Nanobody variants against a RelE/ParE family toxin

The target is a type II toxin-antitoxin system RelE/ParE family toxin from Gammaproteobacteria: MYNMPFSVHILTQVRKAISKMPQSLQEKIYFDLDDLETYGNELQEPKVRDLGNGLKELRTTAKEGIARSFFFFHIGKQIFVVHAIQKKTQKTPKQDLMLAKVRMKQLKDQLKP

The starting binder is a nanobody: QVQLVESGGGLVQPGGSLRLSCAASGRDFSKILINWVRQPPGKGLEWVSGIGRHGSLKTYADSVEGRFTIIRDNDKKMVYLQMTSLKTEDTAVYYCAKGKLNGFGGRLDYEGQGTQVTVSS

The site spans target residues Pro5 to Ile10, in loop and strand, and helical surfaces carrying Arg15, Lys16 and residues from Gln23 to Thr38. Numbering is sequential along each chain and follows no antibody scheme. All structures and binding outcomes here are computed, and none has been measured.

The first candidate is Gly52→His, at a binder glycine that only grazes target Asp34 and Glu37. Benchmarked against the parent sequence, it ranks lower for predicted binding. No reliable pose emerges, though a histidine ring may simply lack room here.

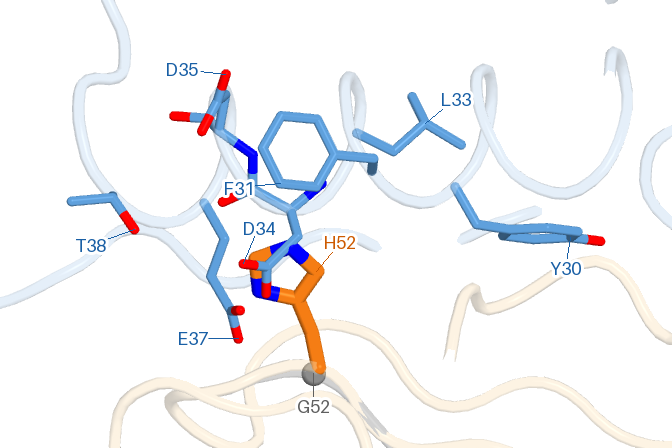
Gly52→His laid onto the parent pose near target Asp34 and Glu37, with the old residue gray, the new one orange and target residues blue. Here and below, any dashes link polar atoms that lie close in one sampled model; the text follows the consensus of the predictions, so the two can differ.

Gly106→Pro replaces a glycine lying just within reach of target Gln23 and Glu27. Predicted binding rises, and the edit joins the parent sequence. The proline rests against Gln23, while binder Leu101 and Arg107 gain contact with target Ser24. Proline may help by stiffening the loop in a suitable shape.

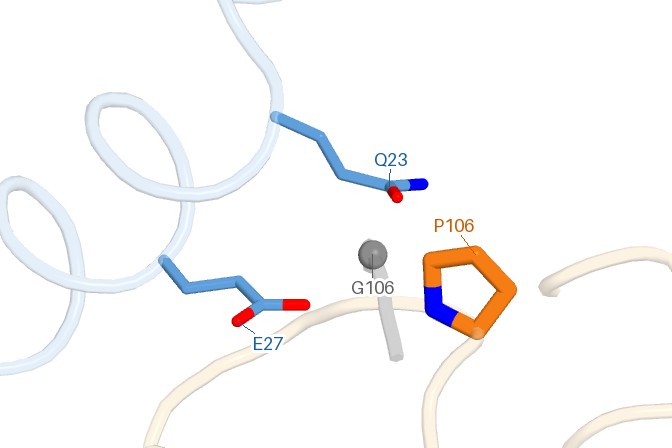
Gly106→Pro beside target Gln23 and Glu27.

Arg107→Lys changes a residue that hydrogen-bonds to target Ser24 and forms a salt bridge with Glu27. Versus the parent sequence, this candidate is predicted to be the stronger binder, and it is carried forward. Lysine itself hardly meets the target, but the backbones of binder Lys100 and Leu101 now bond to Glu27. Removing arginine may free that carboxylate to engage the loop.

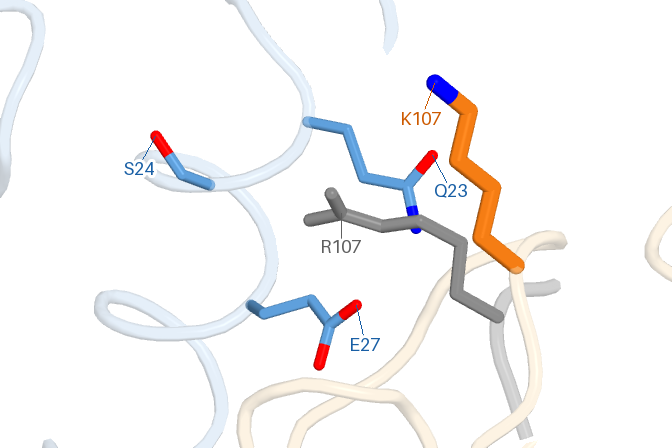
Arg107→Lys with target Gln23, Ser24 and Glu27.

Leu33→Gly removes a binder side chain that lies against target Tyr30, Phe31 and Asp34. With this edit, binding is expected to be much poorer. Glycine makes no lasting contact, and binder Arg53 loses its salt bridge to target Asp35. Leucine probably both covers the aromatic patch and supports the arginine.

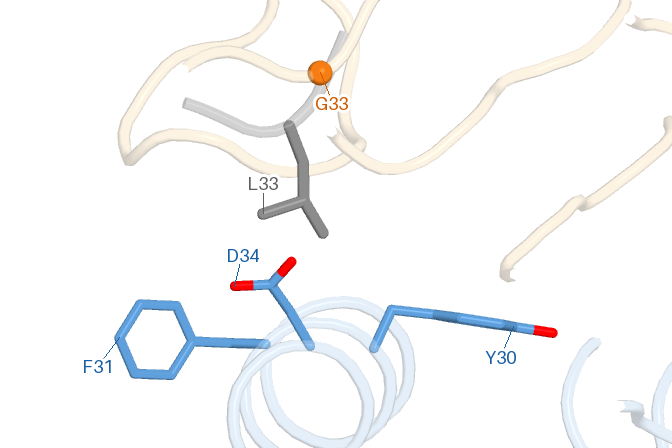
Leu33→Gly facing target Tyr30, Phe31 and Asp34.

Leu33→Ala trims the same binder leucine on that patch to a methyl group. Against the parent sequence, it ranks lower for predicted binding. Alanine has no stable hold on the target, and the same salt bridge disappears. A methyl seems too short to fill the space.

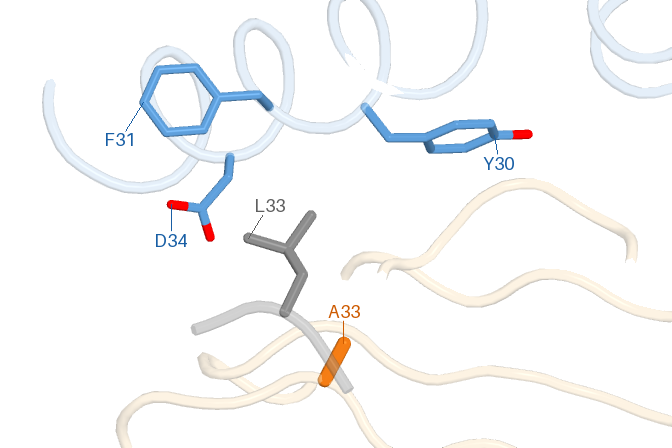
Leu33→Ala facing target Tyr30, Phe31 and Asp34.

Arg53→Pro replaces an arginine that leans on target Phe31 and pairs with Asp34 and Asp35. Predicted binding drops sharply. The complex cannot be modelled with confidence, but proline cannot complement the acidic patch and may distort the backbone.

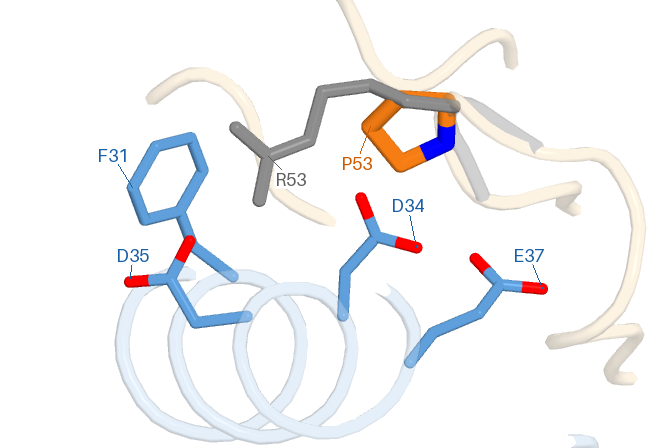
Arg53→Pro laid onto the parent pose near target Phe31, Asp34, Asp35 and Glu37.

His54→Leu alters a residue that sits against target Pro5, Glu37 and Thr38 and hydrogen-bonds to the threonine. This candidate is predicted to bind more strongly than the parent sequence and takes its place. Leucine keeps the packing without the Thr38 bond, and the backbones of binder Arg53 and Gly55 gain bonds to Glu37. A nonpolar side chain may seat this loop better around the glutamate.

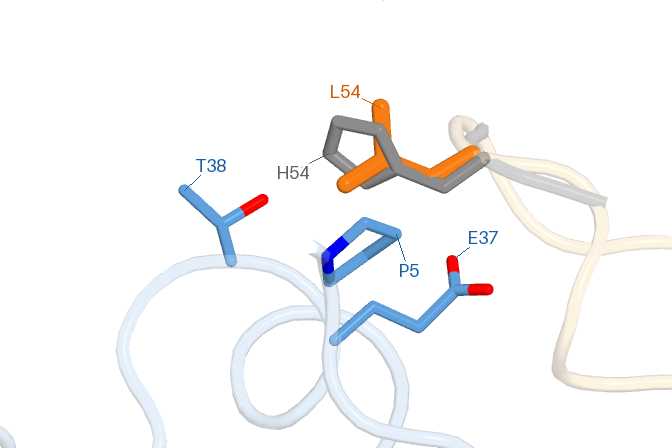
His54→Leu among target Pro5, Glu37 and Thr38.

Phe104→Arg puts a charge in place of the ring that meets target Tyr30. If it is made, binding is expected to be far poorer. Arginine contacts target Gln23 instead, and binder Leu33 loses its packing. The phenylalanine ring probably helps hold this hydrophobic region together.

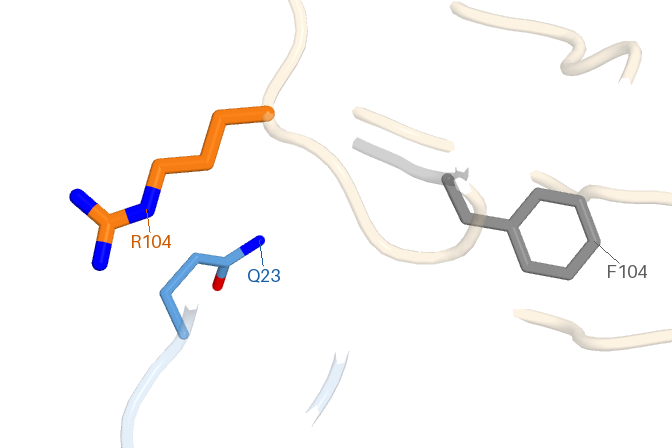
Phe104→Arg near target Gln23, with the parent laid onto the new pose.

Gly105→Leu adds bulk where the binder only brushes target Gln23. Benchmarked against the parent sequence, it ranks far lower for predicted binding. There is no dependable pose to explain this, although the loop may need glycine's small size or backbone freedom.

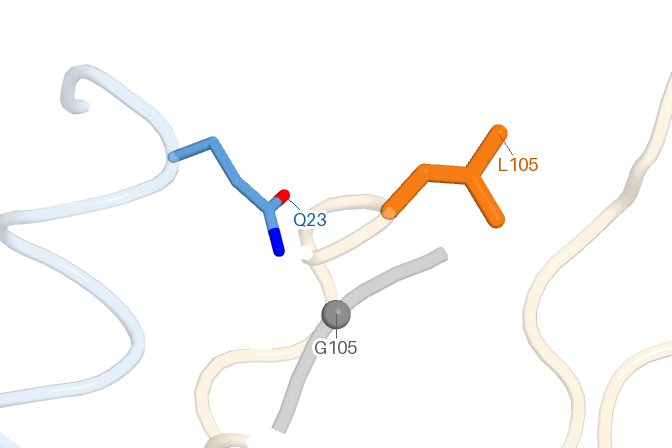
Gly105→Leu laid onto the parent pose beside target Gln23.

Leu57→Tyr changes a side chain nestled among target Val8, Ile10, Asp34 and Glu37. Computed binding drops steeply. The candidate's placement is uncertain, but a larger ring with a polar tip plausibly does not fit between the target's strand and helix.

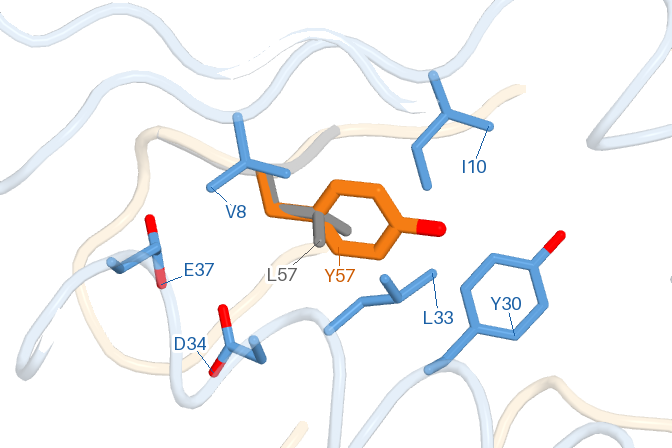
Leu57→Tyr laid onto the parent pose near target Val8, Ile10, Asp34 and Glu37.

Phe104→Leu swaps the ring on target Tyr30 for a smaller nonpolar group. Versus the parent sequence, this is predicted to be a much weaker binder. No trustworthy pose results. Hydrophobicity alone appears insufficient, suggesting that the ring's reach or flat face matters.

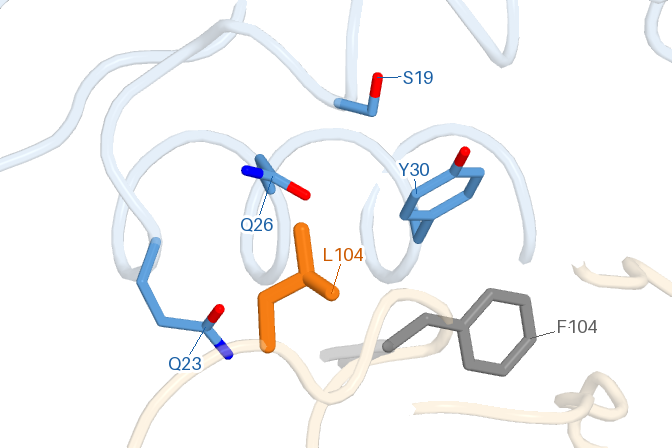
Phe104→Leu laid onto the parent pose near target Ser19, Gln23, Gln26 and Tyr30.

Phe104→Lys replaces that same partner of target Tyr30 with a flexible, charged chain. With this edit, modelled binding is much poorer. Lysine lies against target Gln23, and binder Leu33 parts from target Tyr30 and Phe31. This again points to a need for the aromatic ring.

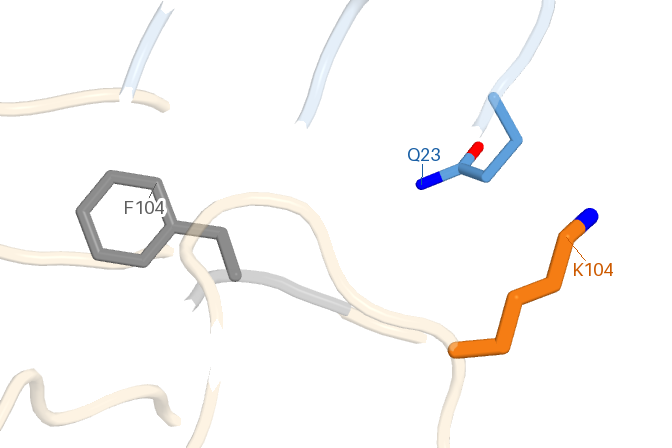
Phe104→Lys near target Gln23, with the parent laid onto the new pose.

Leu101→Pro changes a residue that touches target Ser24, Glu27 and Lys28 and bonds to Glu27 through its backbone. It ranks below the parent sequence for predicted binding. The binder shifts, bringing the proline to target Gln23 and binder Trp47 to target Arg15. Losing leucine's packing may be responsible, and proline also lacks a backbone NH.

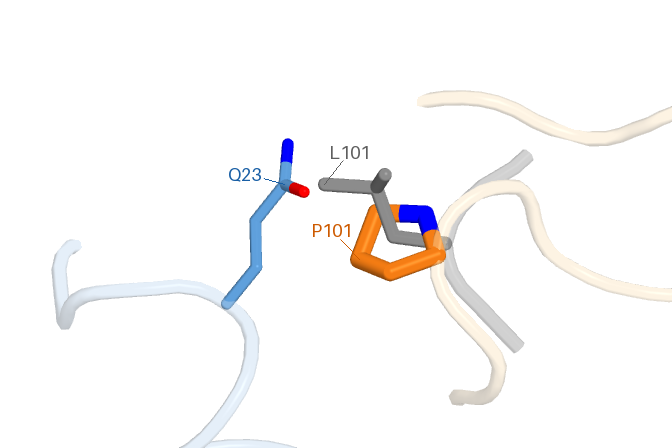
Leu101→Pro near target Gln23, with the parent laid onto the new pose.

Leu101→Asn puts a polar side chain in place of that leucine along target Ser24, Glu27 and Lys28. Predicted binding drops. The pose again moves, leaving asparagine against target Gln23. Since asparagine retains the backbone NH, the missing leucine side chain is the likelier shared cause.

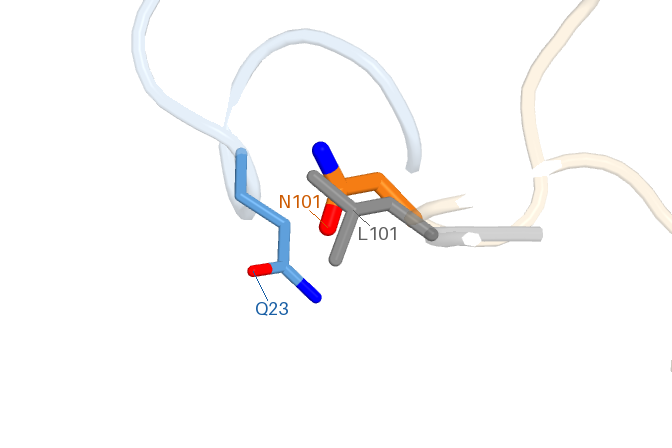
Leu101→Asn near target Gln23, with the parent laid onto the new pose.

Leu33→Phe enlarges the binder residue covering target Tyr30, Phe31 and Asp34. Versus the parent sequence, it is expected to be a far weaker binder. Phenylalanine reaches the same residues, but binder Arg53 and Gly55 lose their backbone bonds to target Glu37, while binder Ser56 gains one to target Val8. The extra bulk may displace that loop, so this position appears sensitive to size in both directions.

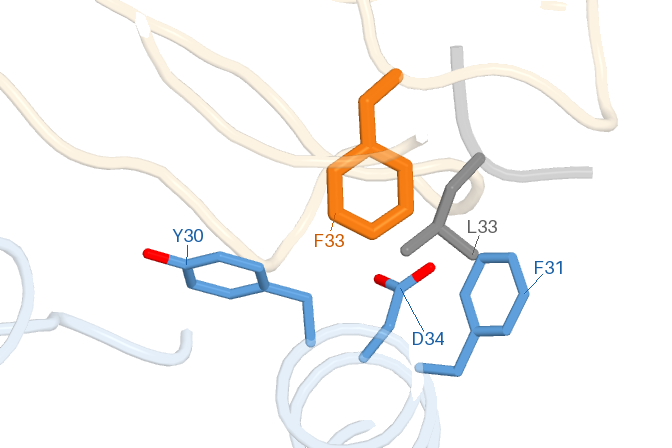
Leu33→Phe facing target Tyr30, Phe31 and Asp34.

Lys100→Thr alters a residue whose backbone bonds to target Glu27. If it is made, binding is predicted to be much poorer. Threonine touches Glu27 without that bond, binder Leu33 leaves target Tyr30, and binder Arg53 loses bonds to target Phe31 and Glu37. Branching close to the backbone may reshape the loop and unsettle the wider interface.

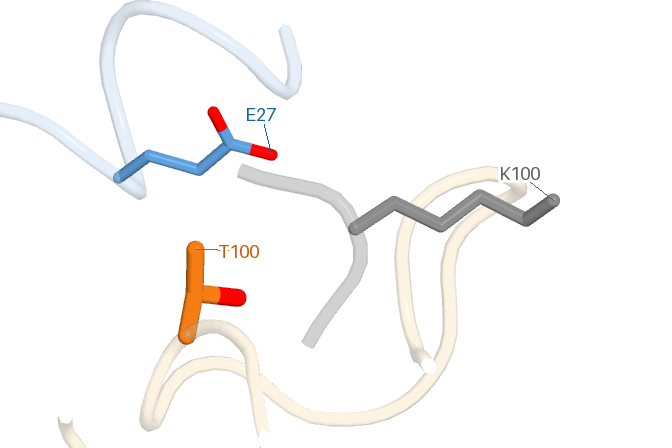
Lys100→Thr near target Glu27, with the parent laid onto the new pose.

The best candidate overall carries His54→Leu/Gly106→Pro/Arg107→Lys. It has a confidently modelled interface and ranks far above the start for predicted binding.

Its sequence is: QVQLVESGGGLVQPGGSLRLSCAASGRDFSKILINWVRQPPGKGLEWVSGIGRLGSLKTYADSVEGRFTIIRDNDKKMVYLQMTSLKTEDTAVYYCAKGKLNGFGPKLDYEGQGTQVTVSS

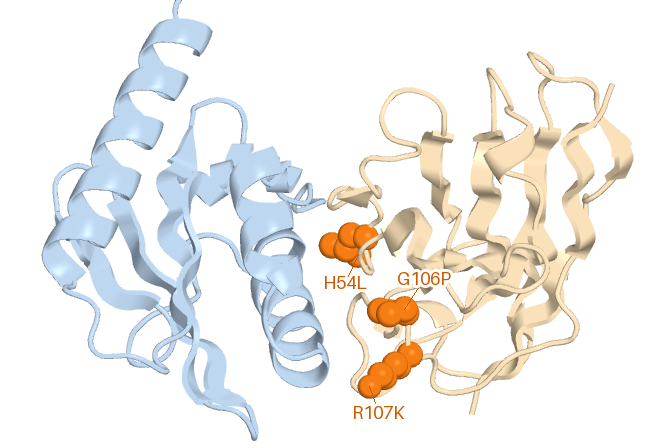
The whole final complex, with the target pale blue, the binder pale orange and the side chains of His54→Leu/Gly106→Pro/Arg107→Lys as orange spheres.

Against this target, the predictions favor closely sized nonpolar side chains. Binder Leu33 covers target Tyr30 and Phe31, and binder Phe104 brings an aromatic ring to Tyr30. Leucine is also favored at binder position 54 beside target Pro5 and Thr38, at 57 against target Val8 and Ile10, and at 101 along target Ser24, Glu27 and Lys28.

For the target's acidic residues, the predictions favor a positive binder Arg53 opposite Asp34 and Asp35, and loop backbones placed to hydrogen-bond with Glu27 and Glu37. Binder Lys100, Pro106 and Lys107 appear to support that arrangement around Glu27. The binder changes to avoid are added bulk at Gly52, Gly105 or Leu57, shrinking or enlarging Leu33, proline at 53, threonine at 100, proline or asparagine at 101, and loss of the ring at 104.